A tryptophan on a lysine-rich helix sits amid the hydrophobic side chains of this binding site. It belongs to the target, a class II bacteriocin with a double-glycine leader peptide from the Terrabacteria group, paired here with a 70-residue helical minibinder. All structures and binding effects below are computed predictions, and none is a measurement.

Target sequence: MKAGYLVGKWIEKKLKSMGQNAIVTFLAKSVGKTVAKKIVSKVVAVGATAAAGYVASLLGASGSIAGPIGTIIGGATGWL

Starting binder: SEEREAERLLRLMKEASGDVDAFRRAAREAARSPRRFAVVRRTIERFVRSGRMSPITGDFIVFVMEEEAQ

This is the structural model for those sequences.
């Protein structure tokens, strides 16, 4: 929930600075196009607070990575 | 040095990816002062430019640092 809210707020900020399609393309590089579309569309429709659980569930379910933050910061593509 | 401390804080954030409260605490420490924030941001920019960190990762970390600075 907290991590999903944080990711959702980040998406809201990106929506103000880039178009919906652009942020979907950006996120798809990390989470795949289907998950990126679902997350961005949910945040657009209901906002970060209401989308938080949905975002956390999808990012937590999309891989073996440690939670929504780990999924976004690319544990597998990691920084060294 | 300030650069070494910035790298330590970024490593703490990487290691805290499964623990949102720990991640936020490390980001808050990185945003503790304008000077430290600037050093960490420049370190992130260096990591992204050299391929050590993806642009999406850098963007997210700076966002969280901005949130914790408020």
């Amino acid at each position: 929930m907290k991590a999903g809210y944080l990711v959702g707020k980040w998406i809201e900020k990106k929506l103000k600075s880039m178009g919906q399609n652009a942020i979907v393309t950006f996120l798809a590089k990390s989470v795949g196009k289907t998950v990126a579309k679902k997350i961005v569309s949910k945040v657009v429709a209901v906002g970060a607070t209401a989308a938080a659980g949905y975002v956390a569930s999808l990012l937590g379910a999309s891989g073996s990575i440690a939670g929504p933050i780990g999924t976004i910061i690319g544990g597998a593509t990691g920084w060294l | 040095s300030e650069e070494r401390e910035a790298e330590r804080l970024l490593r703490l954030m990487k290691e805290a990816s499964g623990d949102v409260d720990a991640f936020r605490r490390a980001a808050r420490e990185a945003a503790r002062s304008p000077r430290r924030f600037a050093v960490v941001r420049r370190t992130i920019e260096r990591f992204v430019r050299s391929g050590r960190m993806s642009p999406i990762t850098g963007d997210f970390i700076v966002f969280v640092m901005e949130e914790e600075a408020q």

Each design modifies the running best, initially this starting binder, and is compared with it.

## Design 1: Pro55Lys and Phe60Met

Q: On the binder's fourth helix, Pro55 grazes target Phe26, while Phe60 nestles among Leu6, Val7, Trp10, Ile69, Ile72 and Ile73. What do Pro55Lys and Phe60Met do?

A: The design scores far below the start. Met60 misses Ile73, Lys55 finds no lasting partner, and binder Asp59 loses its hydrogen bond to Trp10. Methionine may fill the pocket less well, but either change could be responsible.

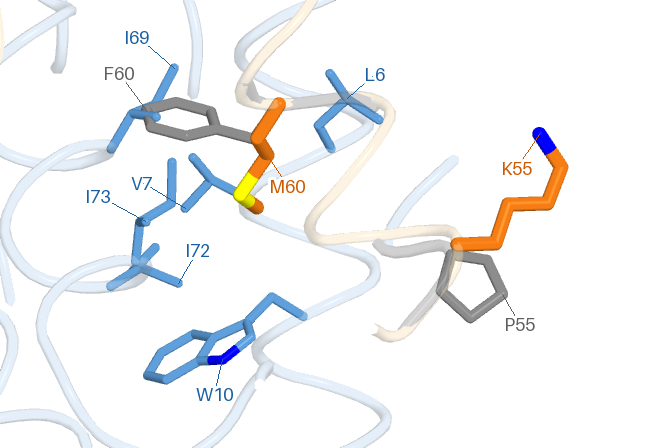
Phe60Met and Pro55Lys, with the old binder overlaid on the new pose: old side chains gray, new ones orange, and target residues, including Trp10 and Ile73, blue. Only one of the repeated predictions is pictured each time, with dashes for its possible hydrogen bonds; some don't hold up in repeat predictions, and the text doesn't count them.

## Design 2: Asp59Tyr

Q: Binder Asp59 hydrogen-bonds to target Trp10 and forms a salt bridge with target Lys14. How does Asp59Tyr fare?

A: It scores far below the running best, with no reliable bound pose. Tyrosine is bulky and uncharged, so it probably cannot replace a small carboxylate beside lysine.

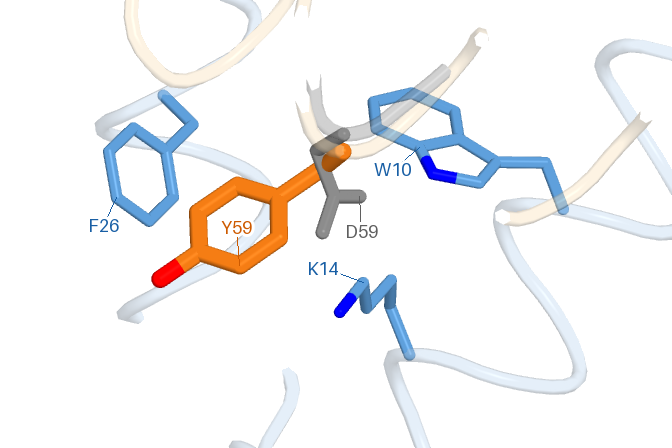
Asp59Tyr beside target Trp10, Lys14 and Phe26.

## Design 3: Ser17Ala and Phe63Tyr

Q: Ser17, in a binder loop, touches target Ile73, and Phe63, on helix 4, lies against Lys9, Trp10 and Lys13. What follows from Ser17Ala with Phe63Tyr?

A: The pair scores above the running best, and both changes are kept. Their partners stay the same. Alanine may suit the nonpolar isoleucine, or tyrosine the lysine-lined edge, but the contacts don't settle it.

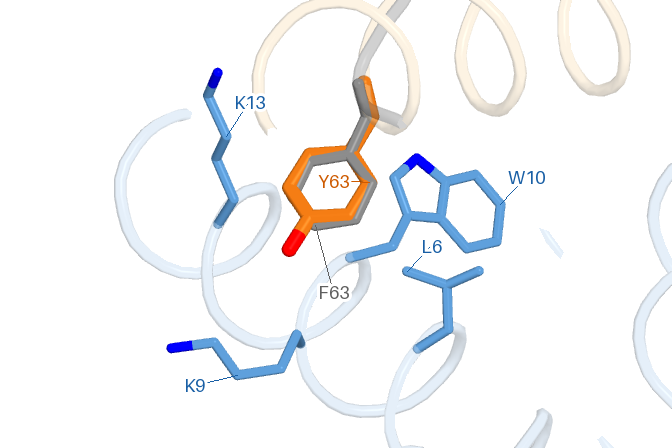
Phe63Tyr with target Lys9, Trp10 and Lys13.

## Design 4: Ala17Ser and Met53Leu

Q: Binder loop residues Ala17 and Met53 rest on target Ile73 and Trp79, respectively. What about Ala17Ser plus Met53Leu?

A: This scores far below the running best. Leu53 still meets Trp79, but Ser17 only skims Gly70 and Ile73, and binder Phe60 loses Ile72. A hydroxyl may be unwelcome on this nonpolar patch, though leucine could share the blame.

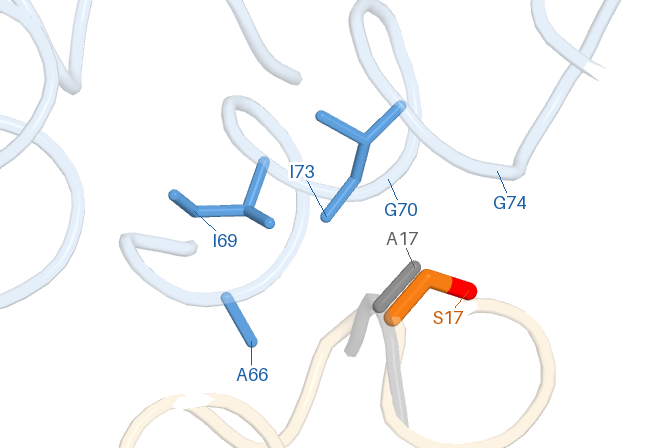
Ala17Ser near target Ile69, Gly70 and Ile73.

## Design 5: Phe60Ala

Q: Binder Phe60 spans two target helices, touching Leu6, Val7 and Trp10 on one and Ile69, Ile72 and Ile73 on the other. What does Phe60Ala do?

A: It scores far below the running best, and the binder cannot be placed with confidence. A methyl group presumably leaves the hydrophobic pocket largely empty.

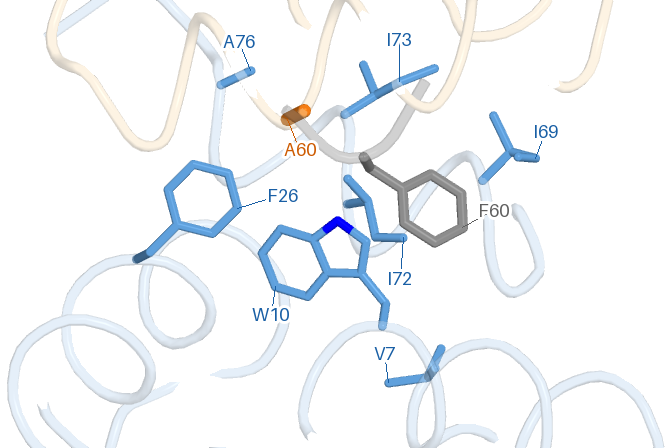
Phe60Ala among target Val7, Trp10, Ile69, Ile72 and Ile73.

## Design 6: Ala17Ile and Ile56Asn

Q: Binder Ala17 contacts target Ile73, while Ile56, on helix 4, leans on Trp10 and Phe26. Where do Ala17Ile and Ile56Asn land?

A: Far below the running best. Asn56 hydrogen-bonds to Ser30 and the Phe26 backbone but leaves Trp10, and Ile17 shifts to target Ala66 and Gly70. The polar bonds may not repay the lost hydrophobic contact, or isoleucine may crowd the loop.

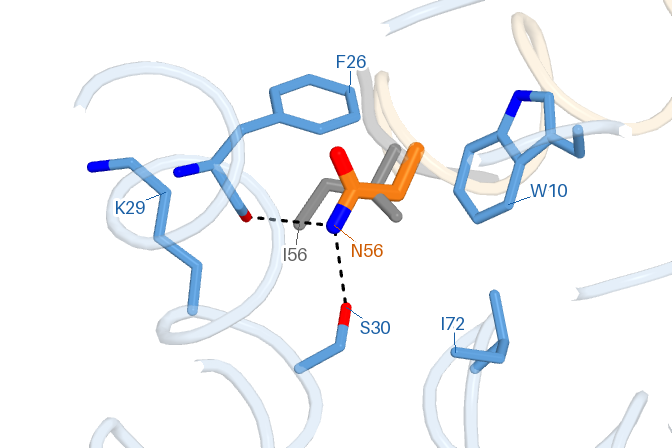
Ile56Asn with target Trp10, Phe26 and Ser30.

## Design 7: Arg52Leu

Q: The backbone of binder loop residue Arg52 hydrogen-bonds to that of target Leu80. Does Arg52Leu matter?

A: The design scores about level with the running best and is not kept. Leucine makes the same bond, which needs no particular side chain.

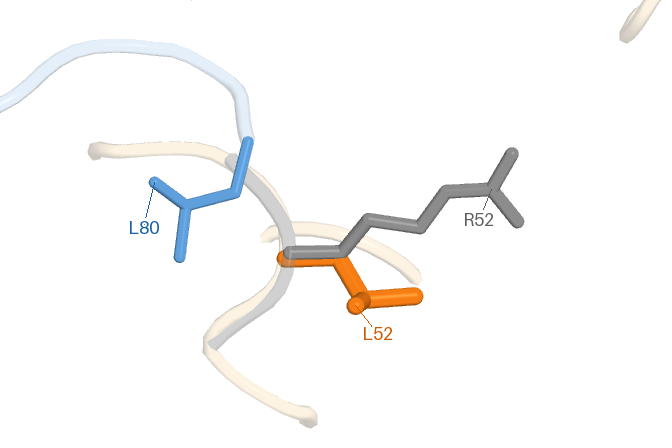
Arg52Leu next to target Leu80.

## Design 8: Val64Leu

Q: Val64, on binder helix 4, sits against target Leu6. What comes of Val64Leu?

A: It scores below the running best. Leu64 still reaches Leu6, but binder Phe60 loses target Ile73. The longer side chain may nudge the neighboring packing out of place.

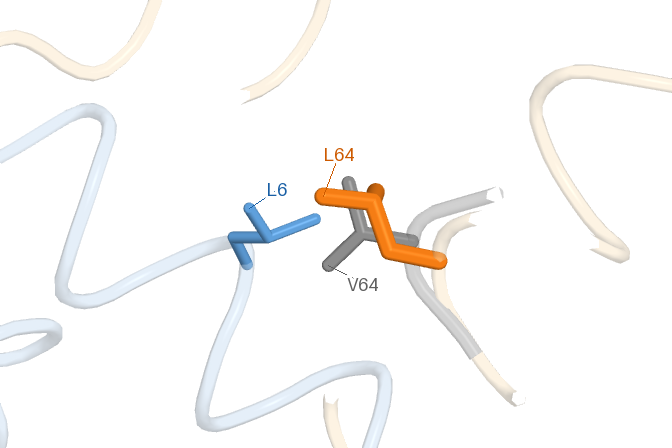
Val64Leu beside target Leu6.

## Design 9: Lys14Tyr and Met53Leu

Q: The binder's own Lys14, on helix 1, touches target Trp79 and hydrogen-bonds to its backbone. Binder Met53 also touches Trp79. How do Lys14Tyr and Met53Leu compare?

A: They roughly tie with the running best, which stays. Tyr14 bonds to the Ile73 backbone and spreads across Gly75, Ala76, Trp79 and Leu80. Leu53 keeps Trp79, while binder Ile61 loses it, so gains and losses may cancel.

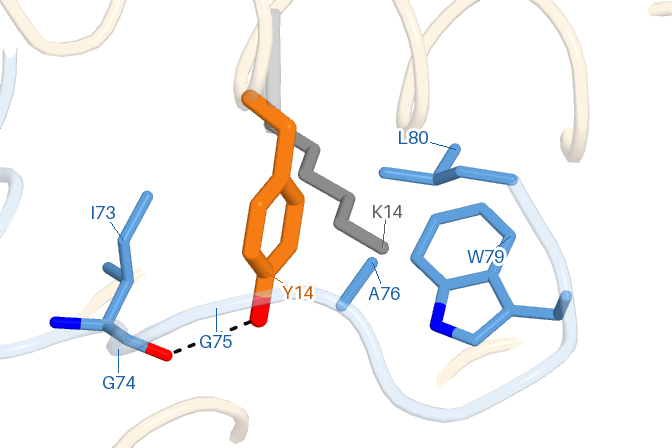
Lys14Tyr with target Ile73, Ala76, Trp79 and Leu80.

## Design 10: Pro55Ala and Thr57Ala

Q: Binder Pro55 brushes target Phe26. Thr57 contacts Ile73 and Trp79 and hydrogen-bonds to the backbones of Ile73 and Gly78. What happens with Pro55Ala and Thr57Ala?

A: The result scores above the running best, and both changes carry forward. Ala55 still only brushes Phe26, and Ala57 retains just its packing against Ile73, so the contacts don't explain the gain. Alanine's preference for helices may steady helix 4.

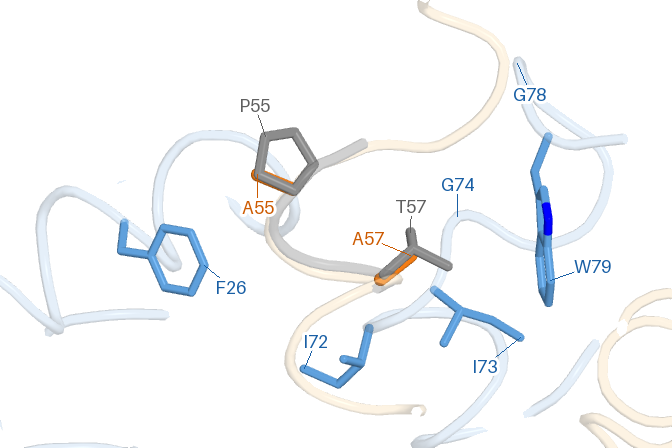
Thr57Ala and Pro55Ala with target Phe26, Ile73, Gly78 and Trp79.

## Design 11: Arg52Val

Q: Binder Arg52 now makes backbone hydrogen bonds with target Trp79 and Leu80. What is the effect of Arg52Val?

A: It scores about the same, and arginine stays. Val52 loses those bonds and only skims the target's tail, suggesting that they contribute little.

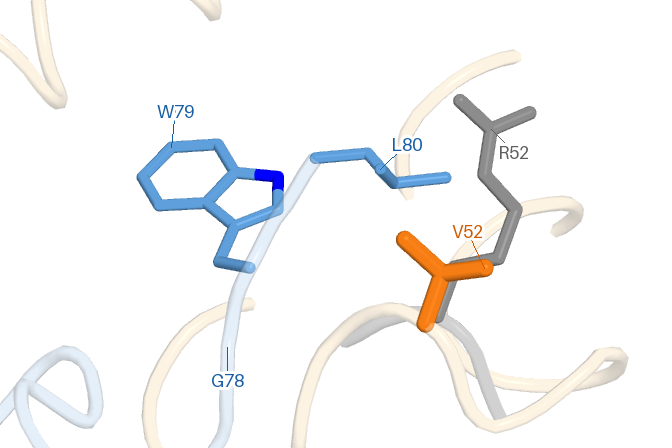
Arg52Val near target Gly78, Trp79 and Leu80.

## Design 12: Lys14Tyr and Asp59Leu

Q: Binder Lys14 touches target Ala76, Trp79 and Leu80, while Asp59 touches Phe26 and pairs with the target's Lys14. How do Lys14Tyr and Asp59Leu fare?

A: They score far below the running best, and no dependable pose emerges. Tyr14 is tolerated in design 9, so losing the aspartate's charge is the likelier cause.

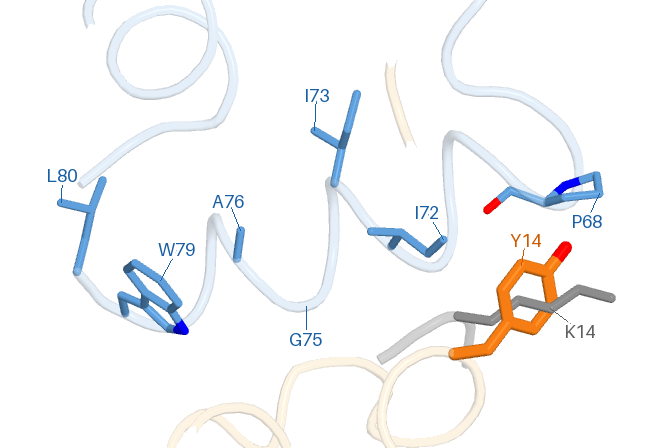
Lys14Tyr alongside target Ile73, Ala76, Trp79 and Leu80.

## Design 13: Ile56Val

Q: Binder Ile56 fits against target Trp10, Phe26, Leu27 and Ser30. What does trimming a carbon with Ile56Val do?

A: This design scores above the running best and replaces it. Valine keeps the same partners, while binder Asp59 gains packing against Trp10 and Asp21 forms a salt bridge with target Lys2. A smaller, still hydrophobic side chain may let the helix sit more comfortably.

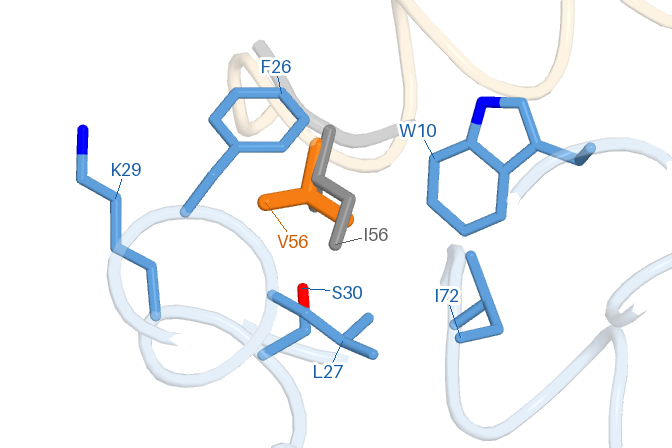
Ile56Val among target Trp10, Phe26, Leu27 and Ser30.

## Design 14: Phe23Leu and Tyr63Leu

Q: Phe23, on binder helix 2, meets target Ile69, and Tyr63 covers Lys9, Trp10 and Lys13. What about Phe23Leu with Tyr63Leu?

A: The pair scores far below the running best, without a trustworthy pose. Leucine may lack the breadth of an aromatic ring, though which position suffers is unresolved.

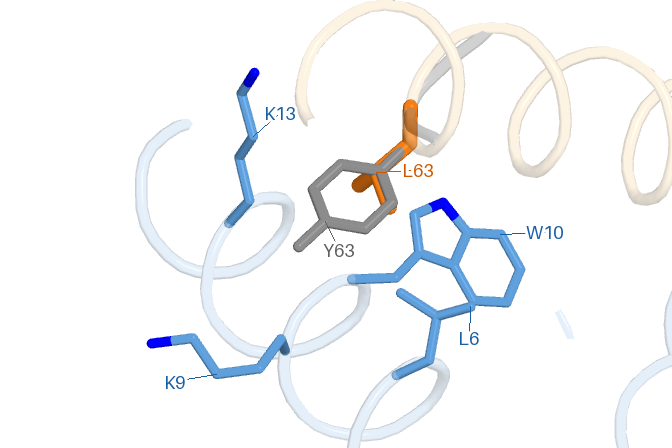
Tyr63Leu, overlaid on the earlier design's pose, with target Lys9, Trp10 and Lys13.

## Design 15: Met53Ile and Ala57Val

Q: Binder Met53 rests on target Trp79, and Ala57 on Ile73. Where do Met53Ile and Ala57Val lead?

A: To a design that scores below the running best. Ile53 keeps Trp79 and Val57 adds Gly78 and Trp79, but binder Val56 loses Leu27 and Asp59 no longer packs against Trp10. Branched bulk near the target's tail may tilt the helix away from those partners.

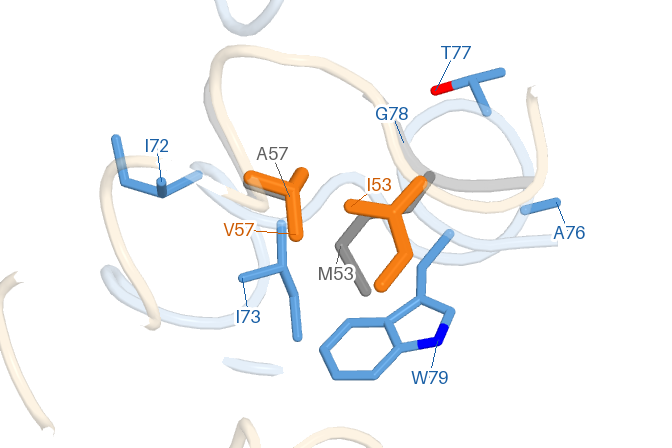
Ala57Val and Met53Ile with target Ile73, Gly78 and Trp79.

## Design 16: Ala55Phe

Q: Binder Ala55 hardly reaches target Phe26. Does Ala55Phe make a difference?

A: It scores roughly even with the running best and is set aside. The two phenylalanines now meet, but binder Val56 loses target Leu27, perhaps offsetting any benefit.

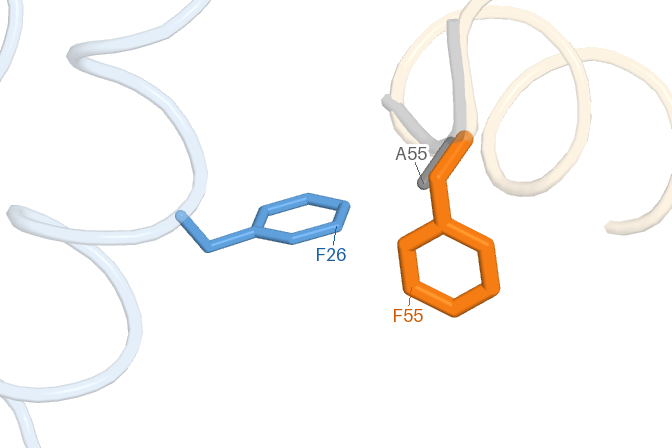
Ala55Phe beside target Phe26.

## Design 17: Lys14Arg and Phe60Trp

Q: Binder Lys14 bonds to the backbone of target Trp79, and Phe60 contacts Leu6, Val7, Trp10, Ile69 and Ile72. What do Lys14Arg and Phe60Trp bring?

A: Together they score below the running best. Trp60 keeps those neighbors, Arg14 touches Trp79 without the hydrogen bond, and binder Val64 loses Leu6. Either an oversized ring or the missing bond could account for the drop.

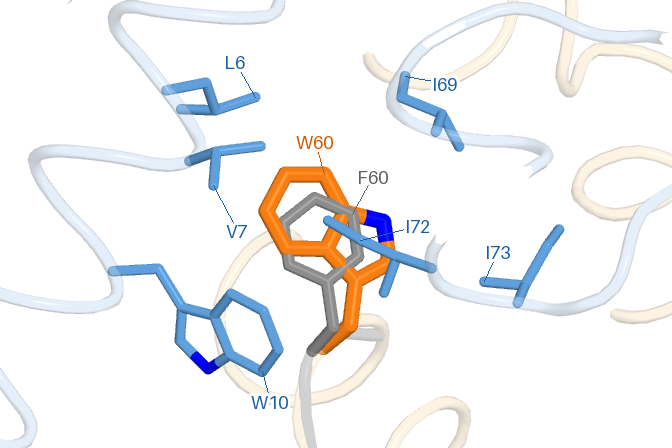
Phe60Trp among target Leu6, Val7, Trp10, Ile69 and Ile72.

## Design 18: Arg52Tyr and Tyr63Phe

Q: Binder Arg52 now just grazes target Thr77, Gly78 and Trp79, while Tyr63 lies along Lys9, Trp10 and Lys13. How do Arg52Tyr and Tyr63Phe compare?

A: They score on a par with the running best, and neither is kept. Tyr52 settles on Trp79, and Phe63 has the same partners as tyrosine. The hydroxyl at 63 looks dispensable, unless Tyr52 masks its loss.

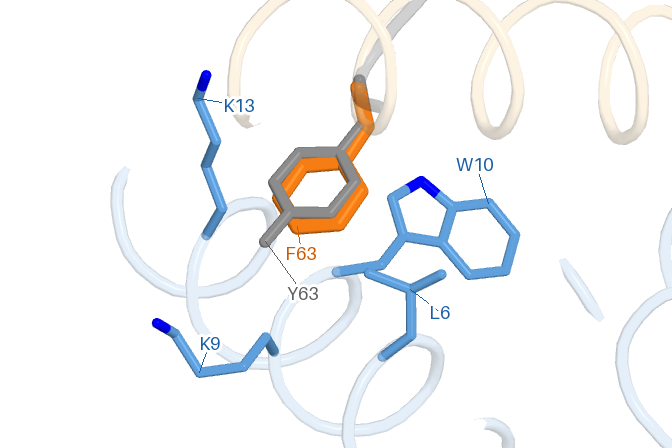
Tyr63Phe with target Lys9, Trp10 and Lys13.

## Design 19: Asp21Ser and Asp59Phe

Q: Asp21, on binder helix 2, pairs with target Lys2, while Asp59 pairs with target Lys14 and hydrogen-bonds to Trp10. What follows from Asp21Ser and Asp59Phe?

A: The design scores far below the running best and has no convincing pose. Neither new side chain can form a salt bridge. Design 2 suggests that losing Asp59 could be enough, leaving Asp21's role uncertain.

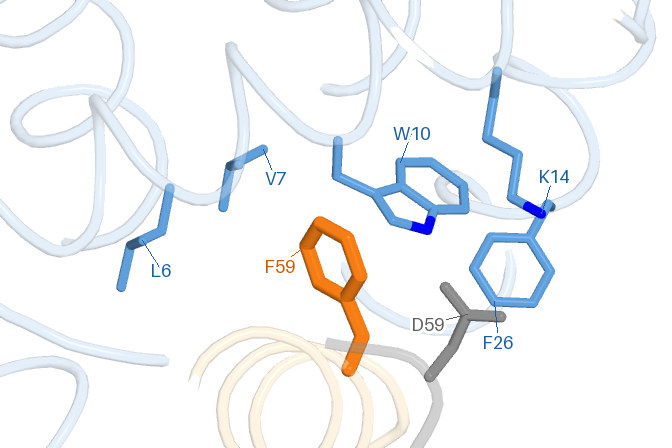
Asp59Phe near target Trp10, Lys14 and Phe26.

## The overall best

Design 13 is the overall best, carrying Ser17Ala, Pro55Ala, Ile56Val, Thr57Ala and Phe63Tyr. It scores far above the start, and its interface is predicted with confidence.

Final binder: SEEREAERLLRLMKEAAGDVDAFRRAAREAARSPRRFAVVRRTIERFVRSGRMSAVAGDFIVYVMEEEAQ

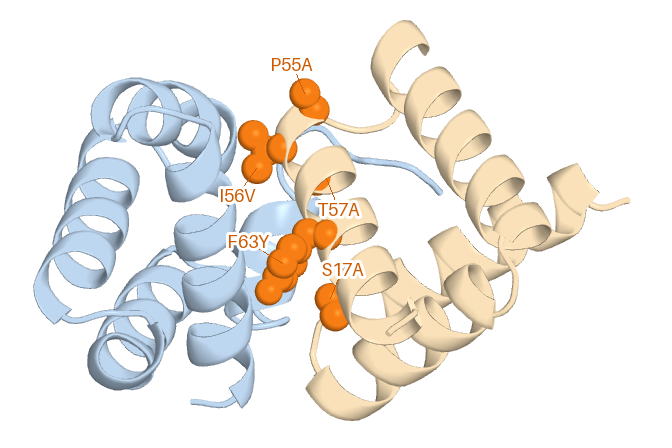
The final complex, with the target pale blue, the binder pale orange and side chains that differ from the start as orange spheres.

## What this target wants

The predictions favor a binder helix fitted around target Trp10. The clearest preferences are phenylalanine at binder position 60, filling the pocket between target helices, and aspartate at 59, meeting Trp10 and target Lys14. Valine does better than isoleucine at 56 and better than leucine at 64.

Paired changes give weaker support for alanine at 17 and 57 and for aromatic rings at 23, 63 or both. Position 52 tolerates varied side chains, and 55 accepts alanine or phenylalanine.

For predicted binding, avoid replacing Asp59 with a hydrophobic or aromatic residue, hollowing out position 60, or enlarging the valines. Polar side chains at 17 and 56 are also suspect. Extra contact with the target's tail around Trp79 brings no predicted gain in these designs.